# Shaping a nanobody against a YgiT-type zinc finger domain protein

Target, a bacterial YgiT-type zinc finger domain protein: MKIKNRKKEYDYGECEICNTSMEEKYIKQDFWIRGELIVVEDVPAGVCPQCGEKVVKADVGRRITRLLENTERIAKAPKISVPTIKFDKEKTEV

Starting nanobody: EVQLVESGGGVVQPGGSLRLSCAASGFTFSDQFIYWYRQAAGIERELIASILGNGLLMYVDSVKGRFTISRDNSENTMYLQMNSLRAEDTGLYYCAALDGLGRYDFLNIGYWGQGTLVTVSS

Modelled complex:
């Protein structure tokens, strides 16, 4: 029996909605902070394969909070372009 | 104005269950980091669970598998379902939210509820 993959794995539990075991994934998570959209990449999370509910370990949640507090690091972070589309009509904004 | 109102505390025997509620008003519920804290006698308040922004859940290990956060969008209310309660779960349970100025550490939470008392005893 191979024991390398038998180290203690974190049990994310079951999805409350689906009663399905959560799967560990590394996700991108968006946050709206101080009126800006900030994306944190490579977040280790439990994800429900059926509905997409996401849960993190407590230390991961605390690290996210500290990252989002760090305005200097956020200001220096790589940027991406994100389209914005107003809902109320399909008319052009131009 | 932001308001958080907890309810659902009470006296329960070990192994029992309670459901706490946190009704939020004065902002869109999904735009907030909402936190559950508890404070037992002689101990500093501890974070136990949260919804981080738009739907990312977090539990500390001492409650994972026993406590479950859920949300009712129609009522702008978050719930904490507490199962398999133990004597060490006794304490005041607070709902808290980050203030709108973007401060994030535990000392800068801007909005707190009044607390709801949970007593687990035989």
């Amino acid at each position: 029996m191979k024991i390398k993959n038998r180290k203690k794995e974190y049990d994310y539990g079951e999805c409350e909605i689906c009663n399905t075991s959560m799967e560990e994934k590394y996700i991108k998570q968006d946050f709206w902070i101080r009126g800006e959209l900030i994306v944190v990449e490579d977040v280790p999370a439990g994800v429900c394969p059926q509905c997409g509910e996401k849960v993190v370990k407590a230390d991961v949640g605390r690290r996210i909070t500290r990252l989002l507090e760090n305005t200097e690091r956020i200001a220096k972070a790589p940027k991406i372009s994100v389209p914005t589309i107003k809902f109320d009509k399909e008319k052009t904004e131009v | 104005e932001v308001q958080l109102v907890e309810s659902g505390g009470g006296v329960v025997q070990p192994g029992g269950s309670l459901r706490l509620s946190c009704a939020a008003s004065g902002f869109t519920f999904s735009d907030q980091f909402i936190y559950w804290y508890r404070q037992a006698a002689g101990i500093e308040r501890e974070l136990i669970a949260s919804i981080l922004g738009n739907g990312l859940l977090m539990y500390v290990d001492s409650v994972k598998g026993r406590f479950t956060i859920s949300r009712d969008n129609s009522e702008n209310t978050m719930y904490l379902q507490m199962n398999s309660l133990r004597a060490e779960d006794t304490g005041l349970y607070y709902c808290a939210a980050l203030d709108g100025l973007g401060r994030y550490d535990f000392l800068n939470i801007g909005y707190w509820g009044q607390g709801t008392l949970v007593t687990v005893s035989s």

The binder's CDR2 lies along target strand E53 to V56, its CDR1 residue F33 meets hydrophobic target residues F31, I33 and L68, and its CDR3 reaches target helix residues R62 and E69. The framework touches the target loop at Y10 and D11.

All structures and binding effects here are computed, and none has been tested experimentally. Numbering is sequential along each chain, without an antibody scheme. Each variant makes swaps in the incumbent, the best binder so far.

## The CDR2 strand

Q: What does L57T/Y59A do?

A: This variant is expected to be a far weaker binder. In the incumbent, L57 pairs its backbone with target K54 and V56 and rests against target E53 and V55, while binder Y59 also covers V55. The variant cannot be placed reliably, so lost hydrophobic cover is only a plausible explanation.

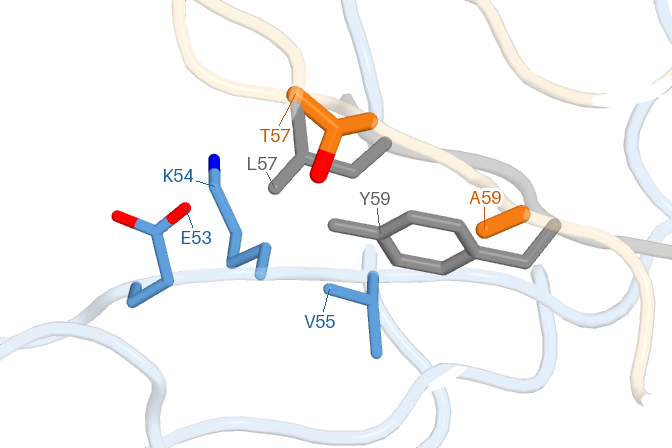
L57T/Y59A beside target E53, K54 and V55, with old side chains gray, new ones orange and target residues blue. Only one of the repeated predictions is pictured each time, with dashes for its possible hydrogen bonds; the text goes by what most predictions agree on, which may be fewer bonds.

Q: How does Y59F/D105E compare?

A: Weaker binding is predicted. Binder F59 still meets target V55, while E105 gives up the marginal contact D105 had with target E69. Either the missing hydroxyl or the longer acid could be responsible.

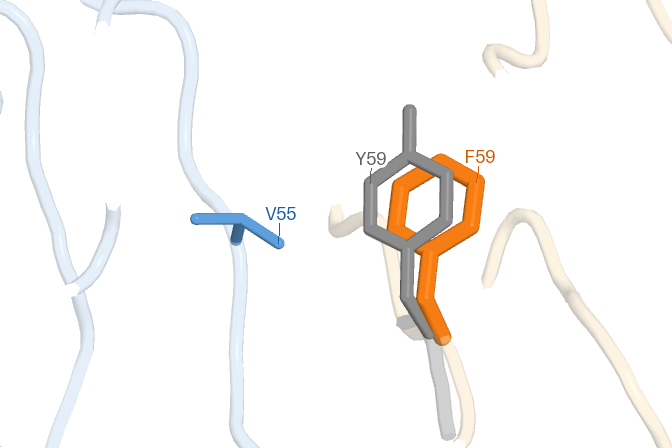
Y59F next to target V55.

## CDR3, CDR1 and the target helix

Q: What follows from Y104W/D105Y?

A: The result is expected to be a weaker binder. Binder W104 keeps the contact with target E69 and adds T65, while position 105 still only grazes E69. Binder F33 loses target I33, suggesting that the larger rings disturb packing elsewhere.

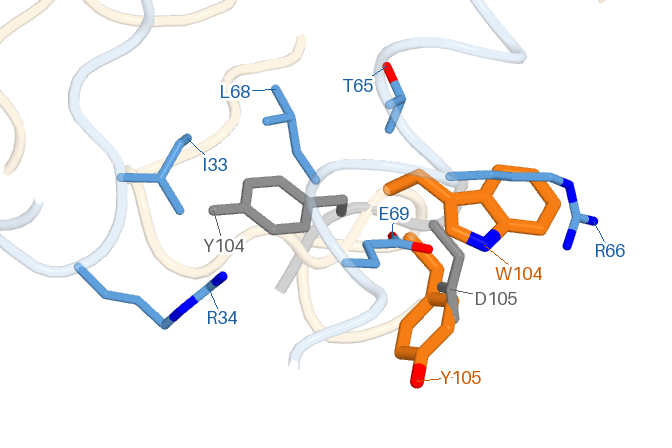
Y104W/D105Y amid target I33, R34, T65 and E69.

Q: And Y104D/D105S?

A: Predicted binding is about unchanged, so the incumbent stays. Binder position 104 trades packing against target E69 for a faint touch on R34, and S105 has no lasting partner. The tyrosine ring appears dispensable here.

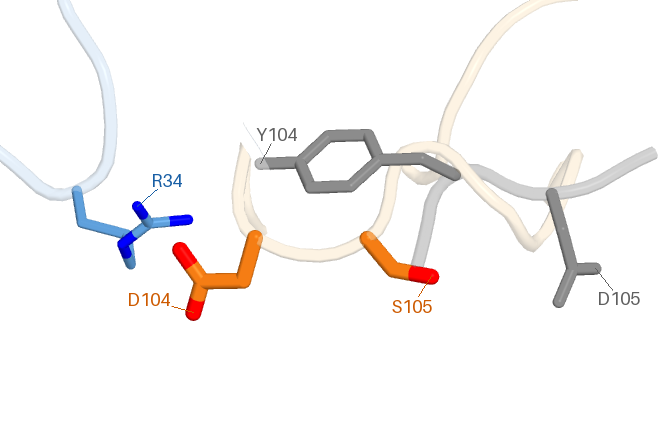
Y104D/D105S near target R34, with the old binder overlaid on the new pose.

Q: Where does Y104F/D105Q land?

A: It is expected to bind more weakly. Binder F104 retains target E69, and Q105 makes no stable contact. Binder F33 again loses target I33, which may matter more than keeping a ring at 104.

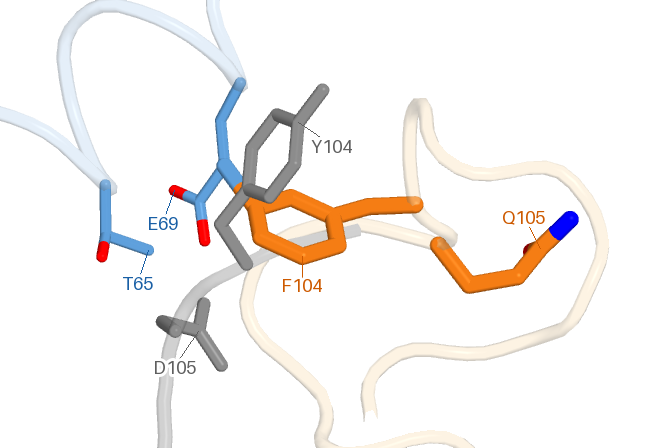
Y104F/D105Q near target T65 and E69, with the old binder overlaid on the new pose.

Q: What comes of L98I/G102R?

A: This is expected to be a stronger binder and becomes the incumbent. Neither new residue holds the target steadily, although G102 had brushed target R34. The backbone of binder L107 gains a hydrogen bond to target E69. The benefit may come indirectly through loop shape, and neither swap can be credited alone.

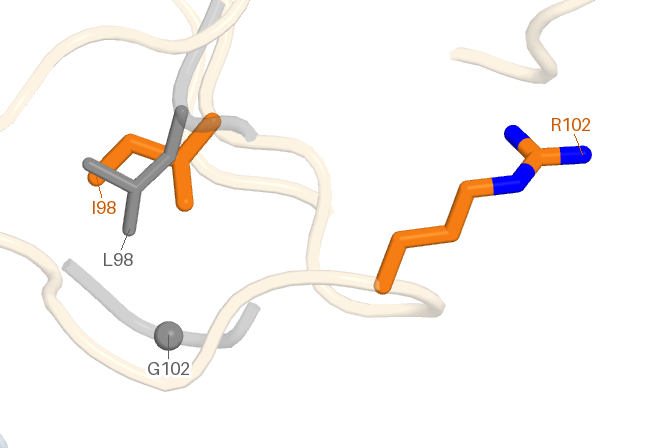
L98I/G102R, with the old binder overlaid on the new pose and no target residue near enough to draw.

Q: How does F33V/Y104D fare?

A: Far weaker binding is expected. Binder F33 spanned target F31, I33 and L68, whereas V33 reaches only F31. Binder position 104, which in this incumbent leans on target R34, loses that contact, and binder F106 leaves target I33. New contacts with target W32 and T65 do not compensate. Since Y104D was tolerated in an earlier pairing, the missing ring at 33 is the likelier cause.

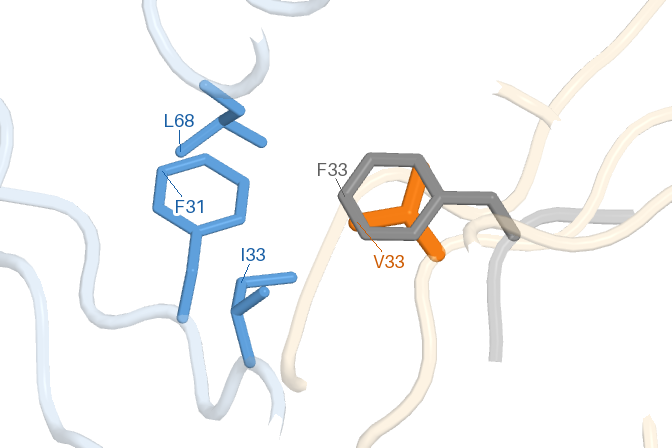
F33V facing target F31, I33 and L68.

Q: What about Y35D/L107I?

A: The prediction is a weaker binder. Binder L107 lay against target T65 and E69 and hydrogen-bonded to E69 through its backbone, but I107 keeps none of this. Binder position 35 has no steady target contact either way, though an acid there could unsettle the nanobody's own packing.

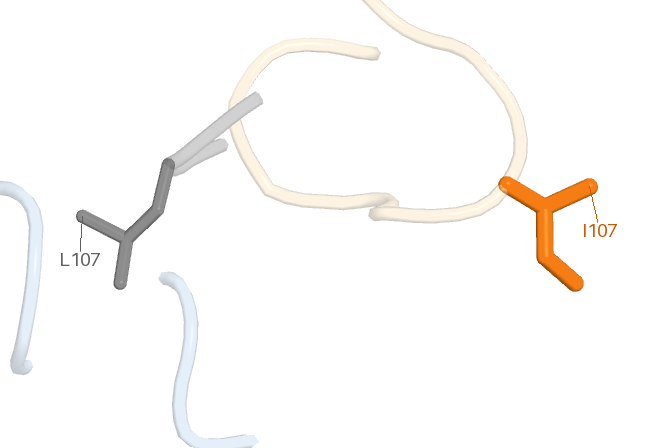
L107I, with the old binder overlaid on the new pose and no target residue within drawing range.

Q: What is the effect of Y104K/D105K?

A: Binding is expected to stay about level, and the swaps are not kept. Binder K105 removes an acid from beside target E69 but only skims E69 and R34, while K104 loosens the contact with R34. Binder L107 takes over target I33 from F106 and also reaches target L68. Gains and losses may cancel.

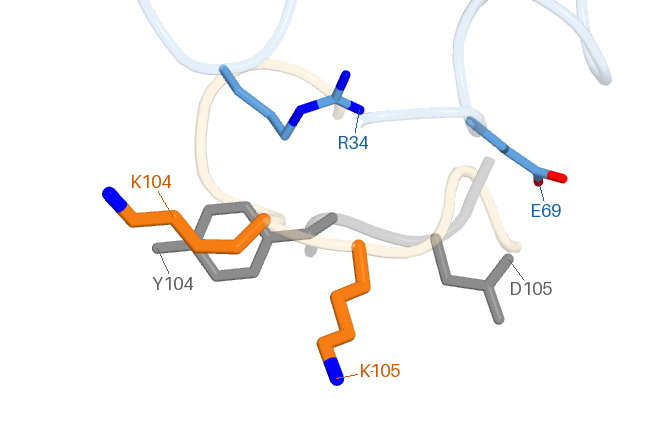
Y104K/D105K alongside target R34 and E69.

## Around target W32 to R34 and across both CDR faces

Q: What happens with G100V/L101Q?

A: A stronger binder is predicted, and both swaps carry forward. Binder G100 scarcely reached target R34, and L101 had no steady partner. Now V100 sits against target I33, and Q101 hydrogen-bonds to the backbone of target W32 and R34. Binder N54 gains a hydrogen bond to target Q29, while L107 loses its bond to target E69. A compact hydrophobe beside an amide seems to suit this mix of nonpolar side chain and accessible backbone.

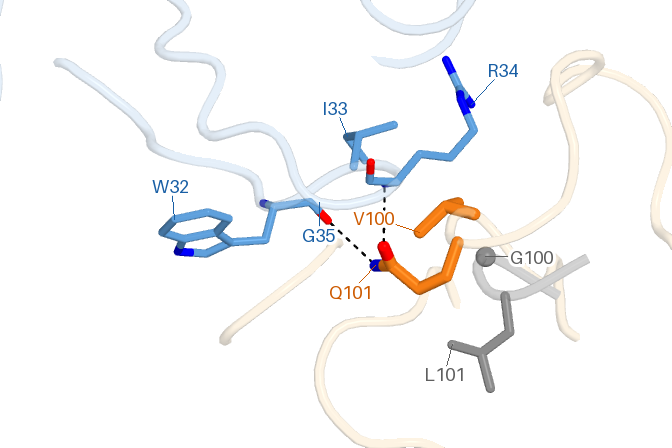
G100V/L101Q against target W32, I33, R34 and G35.

Q: How does Y59L/D105S perform?

A: It is expected to be a weaker binder. Binder S105 replaces a like-charge approach to target E69 with a hydrogen bond, which looks helpful. However, L59 abandons the tyrosine's packing on target V55 and merely brushes Y10, V56 and A58. That loss probably outweighs the new bond.

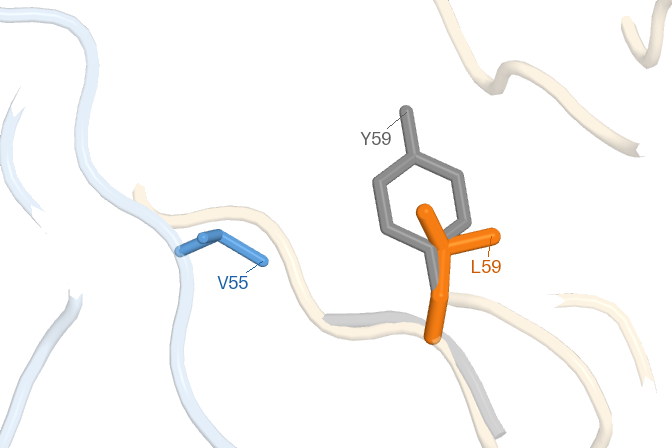
Y59L shown with target V55.

Q: What does F33L/L107N bring?

A: Predicted binding is far weaker. Binder L33 keeps target F31 but loses L68, and N107 gives up the leucine's contacts with target R66 and E69. Hydrogen bonds to target Q29 and W32 also disappear. As with valine, a smaller side chain seems unable to span the patch at 33, although the swap at 107 may share the blame.

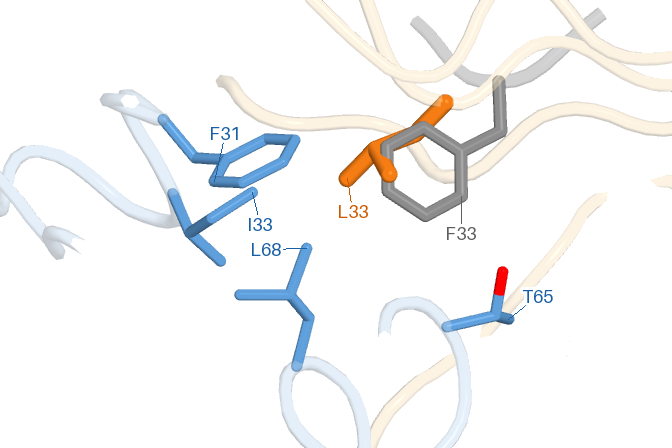
F33L among target F31, I33, T65 and L68.

Q: And F106R/L107H?

A: This variant is expected to bind more weakly. Binder F106 covered target I33, T65, L68 and E69. R106 forms a salt bridge with target E69, but leaves I33 and L68 and approaches the positive R66. Binder H107 retains only a trace of the leucine's packing. The charge pair apparently cannot repay those costs, even with binder Y104 moving onto target I33 and T65.

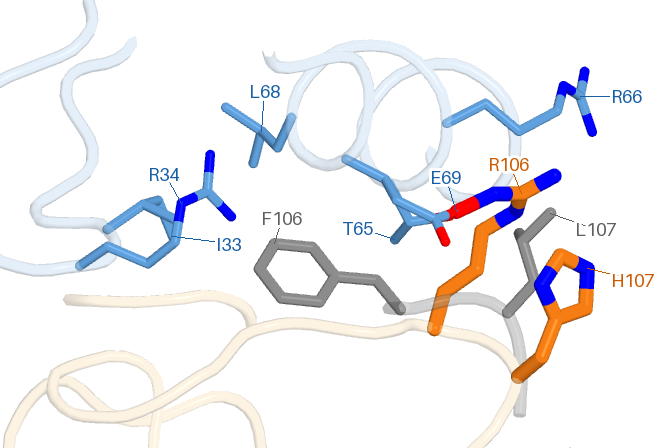
F106R/L107H by target I33, T65, R66, L68 and E69.

Q: What results from L57F/V100Y?

A: A far weaker binder is expected. Binder F57 preserves the leucine's packing and backbone pairing with the target strand, and Y100 still meets target I33, so the local contacts do not explain the drop. Binder M58 loses target G61 and binder F106 loses target L68, hinting that added bulk shifts the fit.

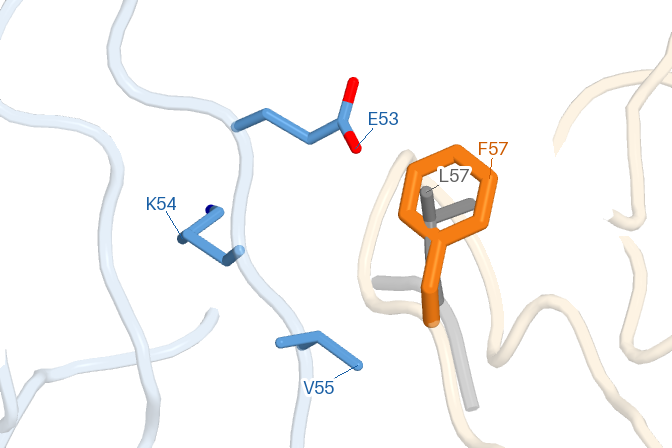
L57F along target E53, K54 and V55.

Q: How does L52F/G53N turn out?

A: It is expected to be a stronger binder and takes over as incumbent. Binder F52 keeps target G61 and adds F31. Where G53 only grazed target F31, N53 hydrogen-bonds to the backbone of target W32. Binder N54 gains packing on target F31 and a bond to the D30 backbone, and the backbone of binder V100 bonds to target R34. Aromatic packing and backbone recognition plausibly work together here.

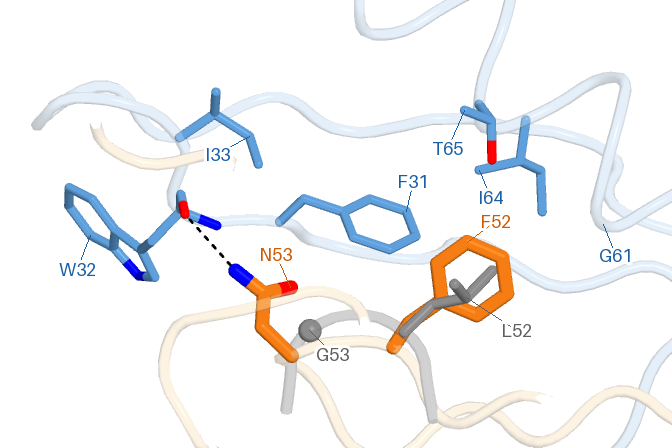
L52F/G53N with target F31, W32, I33 and G61.

Q: What does G55H/V100W change?

A: Binding is predicted to be far weaker. Binder position 55 exchanges a faint touch on target K54 for a hydrogen bond to Q29. Binder W100 spreads over target I33, R34, L68 and E69 but lacks the valine's backbone bond to R34. Binder Q101 also loses its bond to target W32, and binder N54 leaves target F31. Crowding at 100 would fit the tyrosine result too, though neither large ring was tested alone.

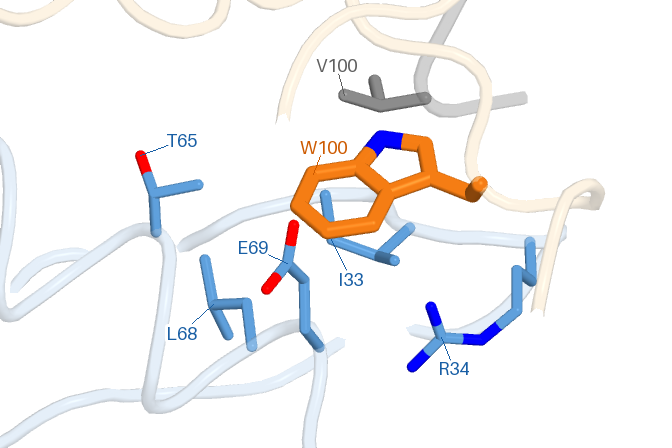
V100W surrounded by target I33, R34, T65, L68 and E69.

## The whole interface

The best design carries L52F/G53N/L98I/G100V/L101Q/G102R and is expected to be a far stronger binder than the start, with a confidently modelled interface.

Its sequence: EVQLVESGGGVVQPGGSLRLSCAASGFTFSDQFIYWYRQAAGIERELIASIFNNGLLMYVDSVKGRFTISRDNSENTMYLQMNSLRAEDTGLYYCAAIDVQRRYDFLNIGYWGQGTLVTVSS

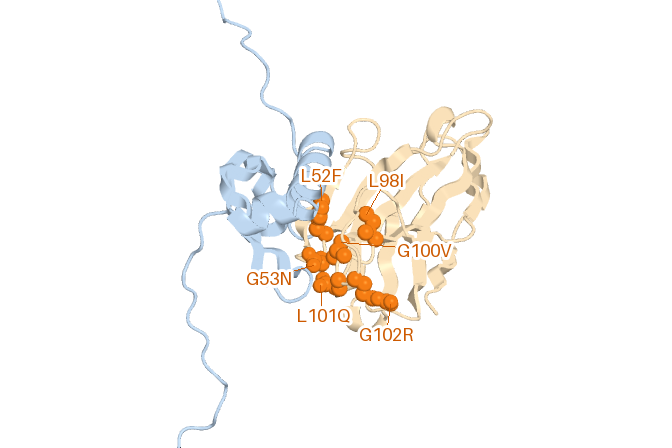
The final complex, with the target pale blue, the binder pale orange and side chains that differ from the start as orange spheres.

The predictions favor aromatic cover of the target's hydrophobic patch: binder F33 across target F31, I33 and L68, binder F52 on target F31, and binder F106 against the helix, with L107 beside it. Along the target strand, they favor keeping binder L57 for packing and backbone pairing, and Y59 over target V55. Amides at binder 53, 54 and 101 suit the target backbone between D30 and R34, with a compact valine at 100 against target I33. Binder I98 and R102 are worth keeping as a pair, despite lacking steady target contacts.

Binder positions 104 and 105 tolerate some polar or charged pairs without gain. With the caution that all swaps came in pairs, the predictions argue against shrinking 33, replacing Y59 or L107, putting large rings at 100, or trading the hydrophobic packing at 106 for a salt bridge.